Side-chain replacements in a nanobody directed at a SelB winged-helix protein

The starting design was a 124-residue nanobody that lay across the helices of its target, a clostridial protein containing the fourth winged-helix domain of elongation factor SelB. All structures and all effects of sequence changes described here were predicted computationally rather than measured.

Target sequence: MLKTRILEKNCYEEAKKLIYDYIKKNGSITAAQWRDLLNTSRKYAVALLENFDSIKLTKRIDDKRVLQD

Starting nanobody sequence: QVKLEESGGGLVQAGGSLRLSCAASERTFNRHNVAWFRQAPGAEREFVAVISKSGDSTYYADSVKGRFTISRDNAKVTVYLQMNNLKREDTAVYFCAVIVVRESGDYISVKLYWGQGTQVTVSS

Structure prediction before any mutation:
């Protein structure tokens, strides 16, 4: 599995706010929706989602991510 | 370095319509997804809608589905938000943002470039 990391702290924080704003309003996000929102490959989109899971921003439930309380 | 300008805001009665525009200074705008957000006084900014660079894919917040339509005209380097059946709760400053993503090997960066915002006020 390829690893992807974010180079700049400000860009990472913007990605976190973007996914937060989306999920807060829509309840959940799929990997495909996240990929399309960013206009990037599945590789990079999933790598960010896995990072967000690891820091407990998001939680994977089946094919979706929700915000983790 | 994309410079964005929103326009089309104003005062409208409930049930009315407005069309917002987000115009860019550079054609590189056409290579990126564009989103609308809004922020009411004392509230957090919230997602409204996003459109893919080609215009083929759109996503909306549940609160605006069926009433708002995002579209783009890449020849005019402009994204639009058509807002129909407006309600008092739609009152907010509306911002457009370009979502710029760069990939390099193992790295990804996400940056949003924001317009100045345009006020939408819905009266009874």
């Amino acid at each position: 599995m390829l690893k992807t990391r974010i180079l700049e702290k400000n860009c990472y924080e913007e990605a976190k706010k973007l996914i937060y704003d989306y999920i807060k309003k829509n309840g959940s996000i799929t990997a495909a929706q996240w990929r399309d929102l960013l206009n990037t490959s599945r590789k990079y989109a999933v790598a960010l989602l896995e990072n967000f899971d690891s820091i407990k921003l998001t939680k994977r439930i089946d094919d979706k991510r929700v915000l983790q309380d | 370095q994309v410079k964005l300008e929103e326009s089309g805001g104003g005062l409208v009665q409930a049930g009315g319509s407005l069309r917002l525009s987000c115009a860019a200074s550079e054609r590189t705008f056409n290579r990126h997804n564009v989103a609308w957000f809004r922020q009411a006084p004392g509230a957090e900014r919230e997602f409204v809608a996003v459109i893919s660079k080609s215009g083929d894919s759109t996503y909306y917040a549940d609160s605006v589905k069926g009433r708002f339509t995002i579209s783009r005209d890449n020849a005019k380097v402009t994204v639009y938000l058509q807002m129909n059946n407006l309600k008092r709760e739609d009152t907010a400053v509306y911002f457009c943002a370009v979502i710029v993503v760069r990939e390099s090997g193992d790295y990804i960066s996400v940056k949003l470039y924001w317009g100045q915002g345009t006020q939408v006020t819905v009266s009874s």

Residues are numbered sequentially along each chain, not by an antibody scheme. The binder's CDR3 ran along target K3–L7, reached T40, Y44 and L48, and covered C11, E14, A15, L18 and L38. CDR1 and CDR2 met target Q33 and D36–N39. In the framework, F37 and F47 lay against a patch formed by target L18, D21 and Y22, while E44, R45 and E46 made salt bridges with target K24, D21 and K25, respectively. Each mutant was built on and compared with the baseline, the best design up to that point. All replacements were in the binder.

1. The first mutant was S109→F, in CDR3, where the serine had rested against target C11. Following this replacement, the complex was predicted to be about equally stable, and the baseline was retained. The phenylalanine lay on target L7 instead, and binder D106 gained contact with target L2. The ring apparently exchanged one contact for another of similar value.

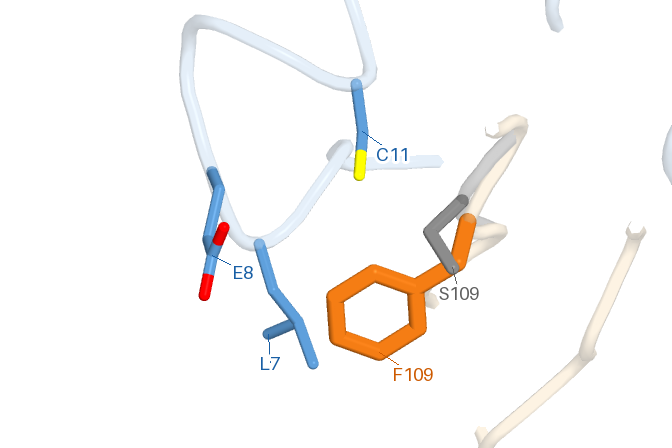
S109→F beside target L7, E8 and C11, with the old side chain gray, the new one orange and target residues blue. The close-ups each come from a single predicted structure, whose polar contacts are dashed; the description keeps to bonds found in a majority of the models.

2. In N33→Y + I108→M + L112→D, the CDR1 asparagine had hydrogen-bonded to the backbone of target D36 and L37. In CDR3, I108 had touched target T4, Y44 and L48 and paired backbones with R5, while L112 had covered target L18 and bonded through its backbone to E14. Introducing these replacements greatly decreased predicted affinity, and the mutant was discarded. No reliable binding mode emerged. A carboxylate near target L18 and E14 was plausibly unfavorable, but its effect was not isolated.

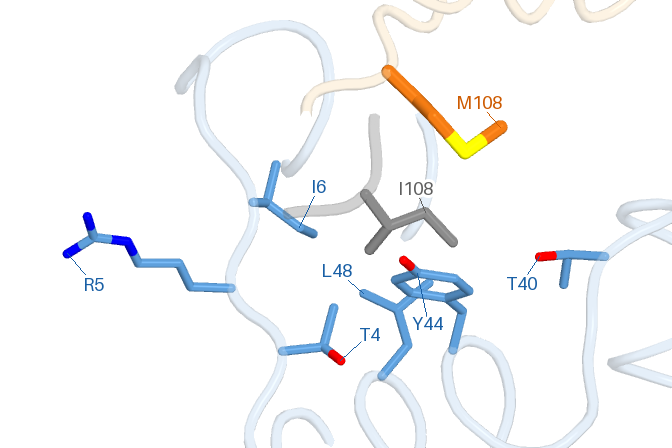
I108→M, superimposed on the baseline pose, near target T4, R5, Y44 and L48.

3. K53→W + V101→T + K111→R altered a CDR2 lysine lying on target N39, a CDR3 valine against target L38, and a CDR3 lysine salt-bridged to target E14. On my reading of the prediction, this was a gain for binding, and it became the baseline. W53 only grazed target N39, T101 hydrogen-bonded to the target L38 backbone, and R111 lay on target C11 without the salt bridge. Binder D106 lost its backbone bond to target R5. Threonine offers a hydroxyl within a valine-like shape, which may have helped, although no single replacement could be credited.

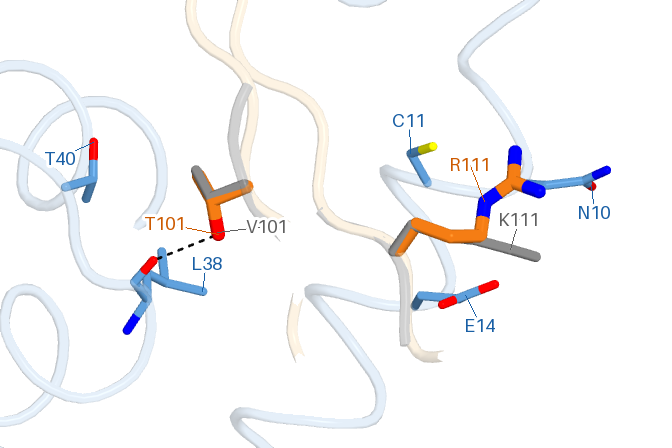
K111→R and V101→T with target C11, E14, L38 and T40.

4. S54→N changed a CDR2 serine that had no persistent target contact. The complex was computed to be more stable afterwards, and the replacement was carried forward. The asparagine made no lasting contact either, and binder R111 left target C11, so the contacts did not explain the gain.

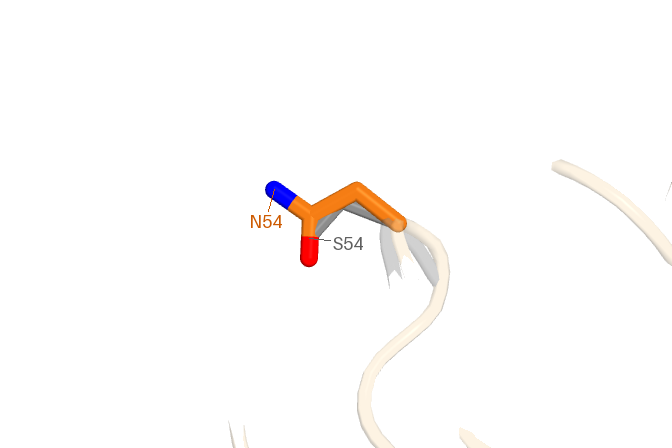
S54→N, with no target residue near enough to be drawn.

5. N33→H + Y107→N + I108→L replaced the asparagine bonded to the target D36–L37 backbone and two CDR3 residues. Y107 had touched target R5 and L7 and hydrogen-bonded to R5, while I108 had paired backbones with target R5 and lain against T40, Y44 and L48. Predicted affinity fell sharply, and the mutant was rejected. It could not be placed on the target with confidence, perhaps because CDR1 and CDR3 contacts were disturbed together.

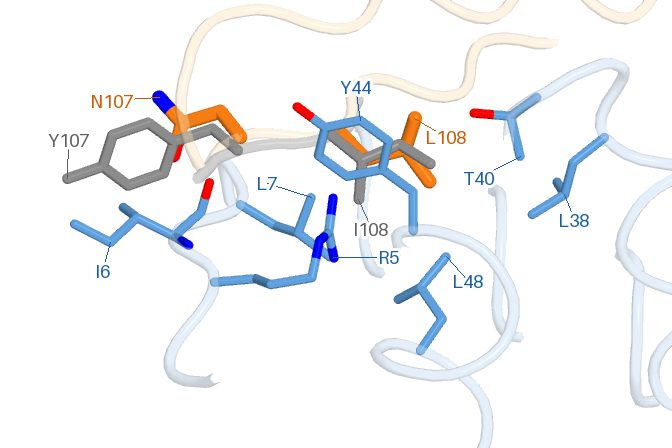
I108→L and Y107→N near target R5, L7, T40, Y44 and L48.

6. V110→L enlarged a CDR3 residue seated against target A15 and L38. Judging by the model, this was a large loss for binding, and valine was kept. Leucine touched the same residues, but binder S109 lost target C11, while E103 gained a bond to the target S41 backbone and R111 regained target C11. The site probably fitted valine closely, so that a longer side chain displaced the surrounding loop.

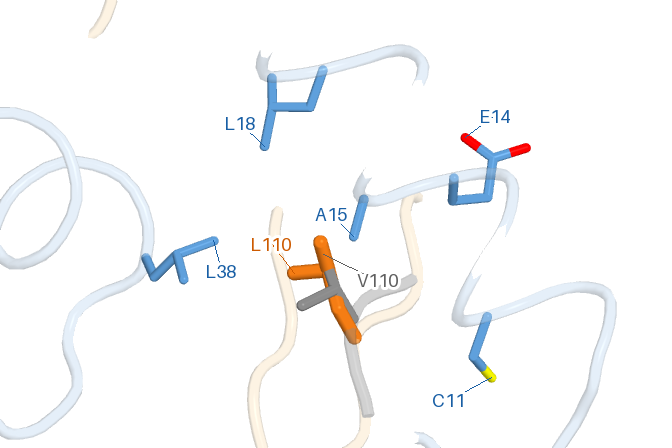
V110→L among target C11, E14, A15, L18 and L38.

7. N33→D + I99→V + S109→N altered the binder's link to the target D36–L37 backbone and its CDR3 contacts with target L18 and C11, respectively. Following these replacements, the modelled complex was far less stable, and none was retained. No dependable pose was obtained. Aspartate lacks asparagine's hydrogen-bond donor and would sit near the acidic target D36, a possible but unproven cause.

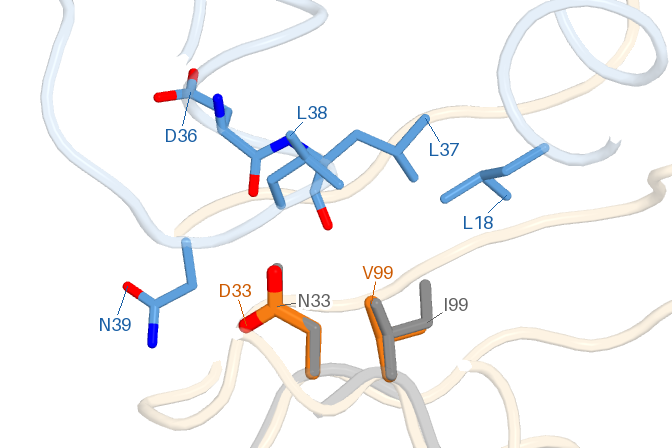
N33→D and I99→V, overlaid on the baseline pose, near target L18, D36 and L37.

8. W53→H exchanged the CDR2 tryptophan that skimmed target N39. Introducing histidine left predicted affinity essentially unchanged, and the baseline stood. The smaller ring was equally peripheral to target N39, and binder R111 returned to target C11. Tryptophan's bulk therefore seemed to contribute little.

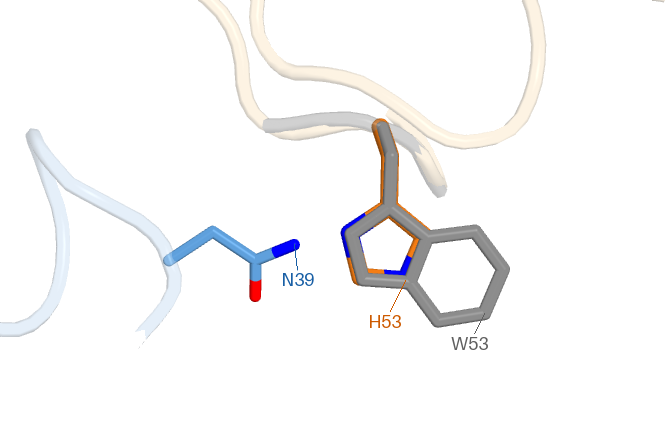
W53→H beside target N39.

9. In W53→R + V110→L + R111→N, the original residues had, respectively, brushed target N39, lain against A15 and L38, and lightly touched N10, C11 and E14. I read the prediction as a major loss for binding, and the mutant was dropped. R53 settled on target N39, L110 additionally reached target E14, and N111 hardly met target C11. Binder Y60, I99 and S109 lost their contacts with target N26, L18 and C11. Since V110→L had been damaging alone, it may have sufficed to cause this result.

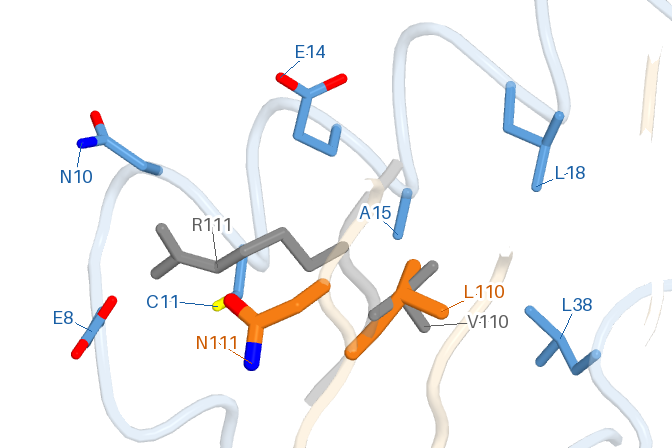
V110→L and R111→N with target C11, E14, A15 and L38.

10. G105→M added a side chain to a CDR3 glycine whose backbone hydrogen-bonded to target Y44. The resulting complex was predicted to be less stable, so glycine remained. Methionine reached target L2, binder S104 took over the bond to target Y44, and E103 gained contacts with target T40 and S41. This rearrangement suggested that the loop preferred a backbone shape more accessible to glycine.

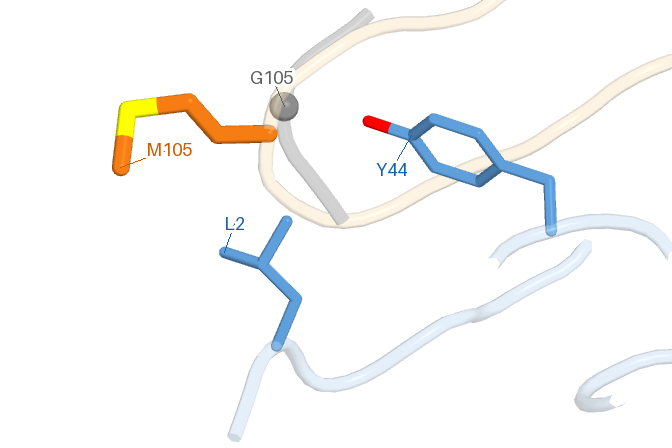
G105→M with target L2 and Y44.

11. S57→T modified a CDR2 serine that had scarcely reached target D36. Introducing threonine increased predicted affinity, and this mutant became the baseline. T57 now rested against target D36. Binder F37 and R111 made contact with target L18 and C11, while Y107 withdrew from target R5. The added methyl group probably filled a small gap without sacrificing the hydroxyl.

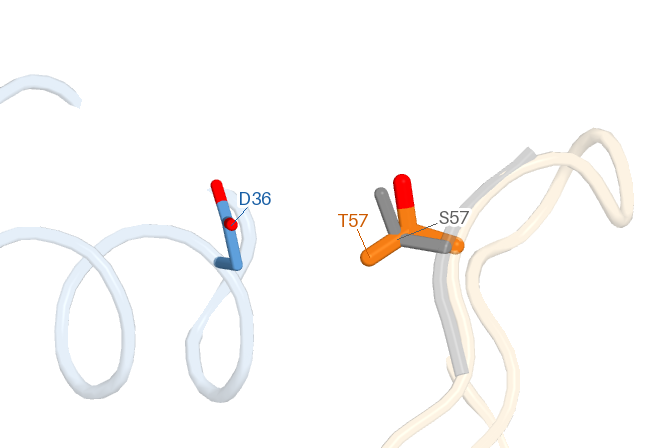
S57→T next to target D36.

12. Y59→F removed the hydroxyl from a CDR2 tyrosine that had lain on target Q33 and D36 and hydrogen-bonded to D36. In the model, this was a large loss for binding, and tyrosine was kept. The ring still touched both residues, but the hydrogen bond vanished, as did the contacts of binder T57 with target D36 and binder D62 with target N26. Contacts gained by binder E103 and Y107 did not compensate. The hydroxyl appeared to anchor this edge of the interface.

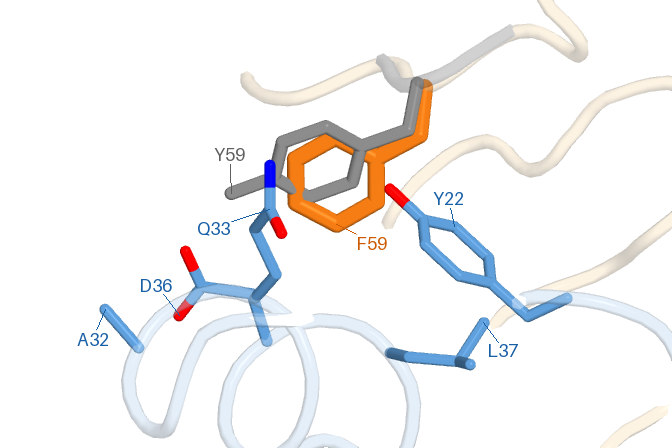
Y59→F among target Y22, Q33, D36 and L37.

13. W53→K + T101→V + R111→N restored two starting residues and shortened a third side chain. W53 had grazed target N39, T101 had bonded to the target L38 backbone, and R111 had lain on target C11. Following these replacements, the computed complex was much less stable, and the mutant was discarded. K53 remained peripheral, V101 touched target L38 without a hydrogen bond, N111 only brushed target C11 and E14, and binder F37 lost target L18. Loss of the hydroxyl or of the long basic side chain could have been responsible.

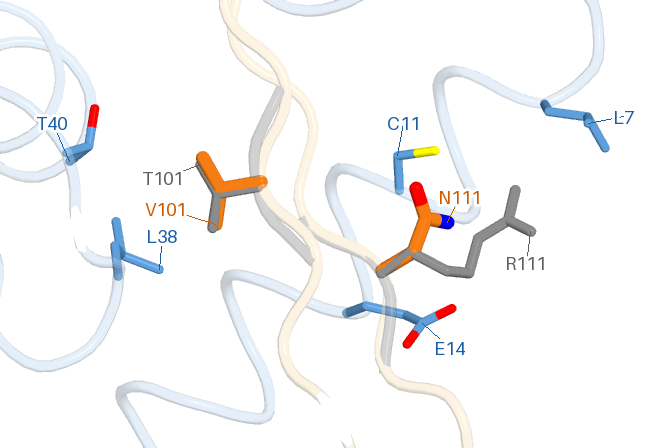
R111→N and T101→V with target C11, E14, L38 and T40.

14. Y107→F + S109→D + R111→I lay wholly in CDR3, where the tyrosine now only skirted target E8 and Y44 and the other two residues touched target C11. Introducing them greatly reduced expected affinity, and the baseline was unchanged. No credible pose was found. Adding an acid and removing a base near target E8 and E14 may have been electrostatically unfavorable.

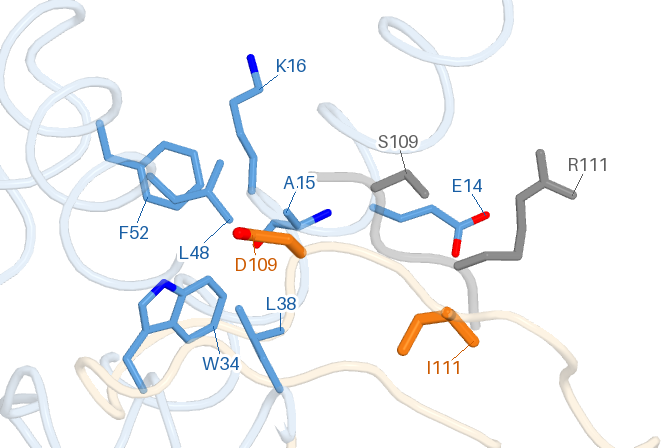
R111→I and S109→D, superimposed on the baseline pose, with target E14, A15, K16 and L38 among the residues drawn.

15. R31→N + N33→M + R111→H replaced a CDR1 arginine at the fringe of target N39, the asparagine bonded to the target D36–L37 backbone, and the arginine on target C11. I took the prediction to mean a severe loss for binding, and the mutant was set aside. Its placement was uncertain. Methionine could not have reproduced the asparagine's hydrogen bonds, though the other replacements may have contributed.

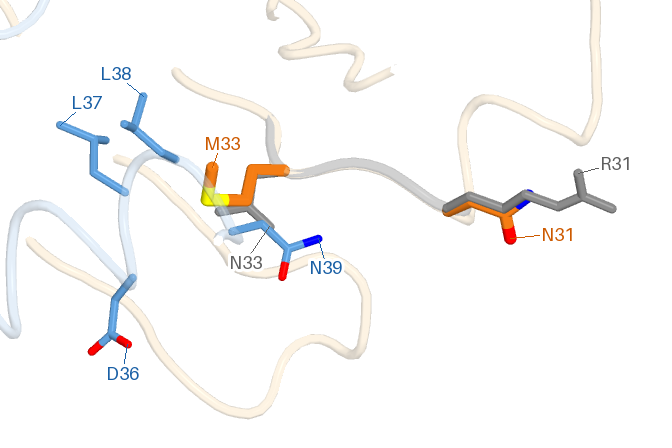
N33→M and R31→N, overlaid on the baseline pose, near target D36–N39.

16. N33→E + V50→Y + Y107→R changed the same backbone-binding asparagine, a CDR2 valine against target L37, and the tyrosine bordering target E8 and Y44. The complex was then predicted to be far less stable, and the replacements were rejected. No trustworthy pose resulted. Larger residues at both 33 and 50 might have crowded target D36 and L37.

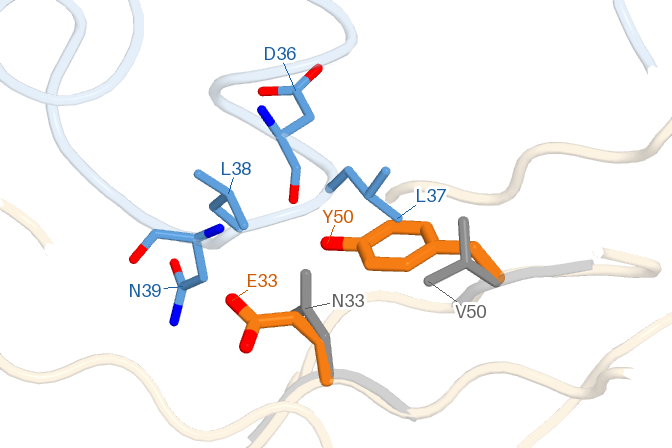
N33→E and V50→Y, superimposed on the baseline pose, near target D36–N39.

17. Y107→H changed only the CDR3 tyrosine that lightly touched target E8 and Y44. Introducing histidine left modelled affinity about the same, and tyrosine was retained. The new ring merely grazed target Y44, consistent with a position that by now contributed little.

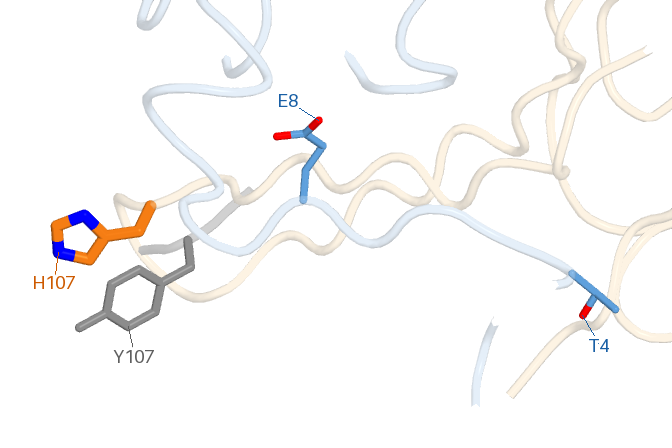
Y107→H near target T4 and E8.

18. Y59→L + Y107→H + R111→Y replaced the tyrosine bonded to target D36, the tyrosine skirting target E8 and Y44, and the arginine on target C11. As I interpret the prediction, this was a large loss for binding, and the baseline was kept. L59 touched target Y22 and Q33 but not D36, H107 stayed marginal, and Y111 lay on target L7 and C11. Because Y107→H had been neutral and Y59→F costly, the missing hydroxyl at 59 was the likeliest cause, although R111→Y was never tested alone.

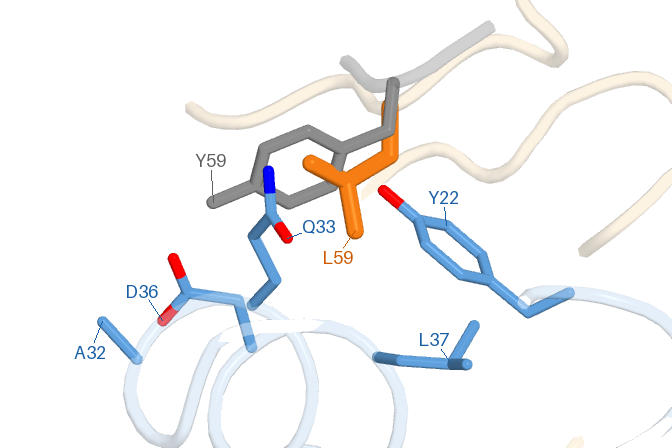
Y59→L among target Y22, Q33, D36 and L37.

The best design overall was mutant 11, carrying K53→W + S54→N + S57→T + V101→T + K111→R. It was predicted to bind far better than the starting design, with a confidently modelled interface.

Final nanobody sequence: QVKLEESGGGLVQAGGSLRLSCAASERTFNRHNVAWFRQAPGAEREFVAVISWNGDTTYYADSVKGRFTISRDNAKVTVYLQMNNLKREDTAVYFCAVIVTRESGDYISVRLYWGQGTQVTVSS

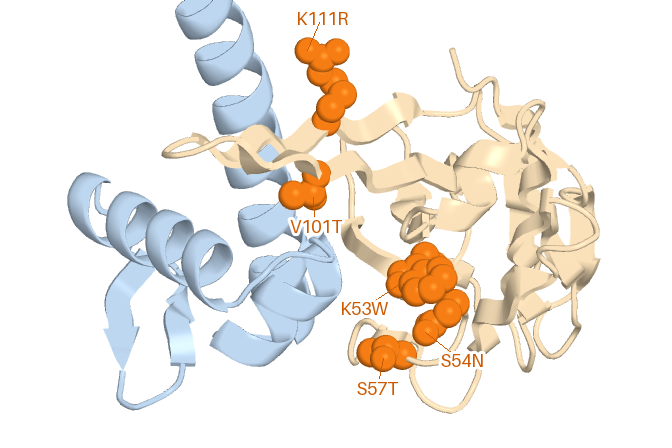
The final complex, with the target pale blue, the binder pale orange and side chains differing from the start shown as orange spheres.

Taken together, the predictions favored precisely placed polar groups along target D36–L38. The clearest evidence supported tyrosine at binder position 59, bonded to target D36, and threonine at 57 beside it. Asparagine at 33 and threonine at 101 bonded to the target backbone and accompanied the best results, but neither was tested in isolation. Every mutant that replaced N33 lost a reliable pose. Asparagine at 54 was also favored, for no evident structural reason.

In CDR3, the predictions favored a compact valine at 110 against target A15 and L38, and glycine at 105 beside target Y44. Binder I99, I108 and L112 supplied hydrophobic contacts with target L18, Y44 and L48, and the framework aromatics and salt bridges addressed target D21–K25, although their individual contributions were not established. Positions 53, 107 and 109 each tolerated an alternative aromatic residue without predicted benefit. The changes to avoid were extra bulk at 110 or 105 and removal of the hydroxyl at 59, and, more tentatively, acidic residues near target E14 or D36 and loss of the basic side chain at 111.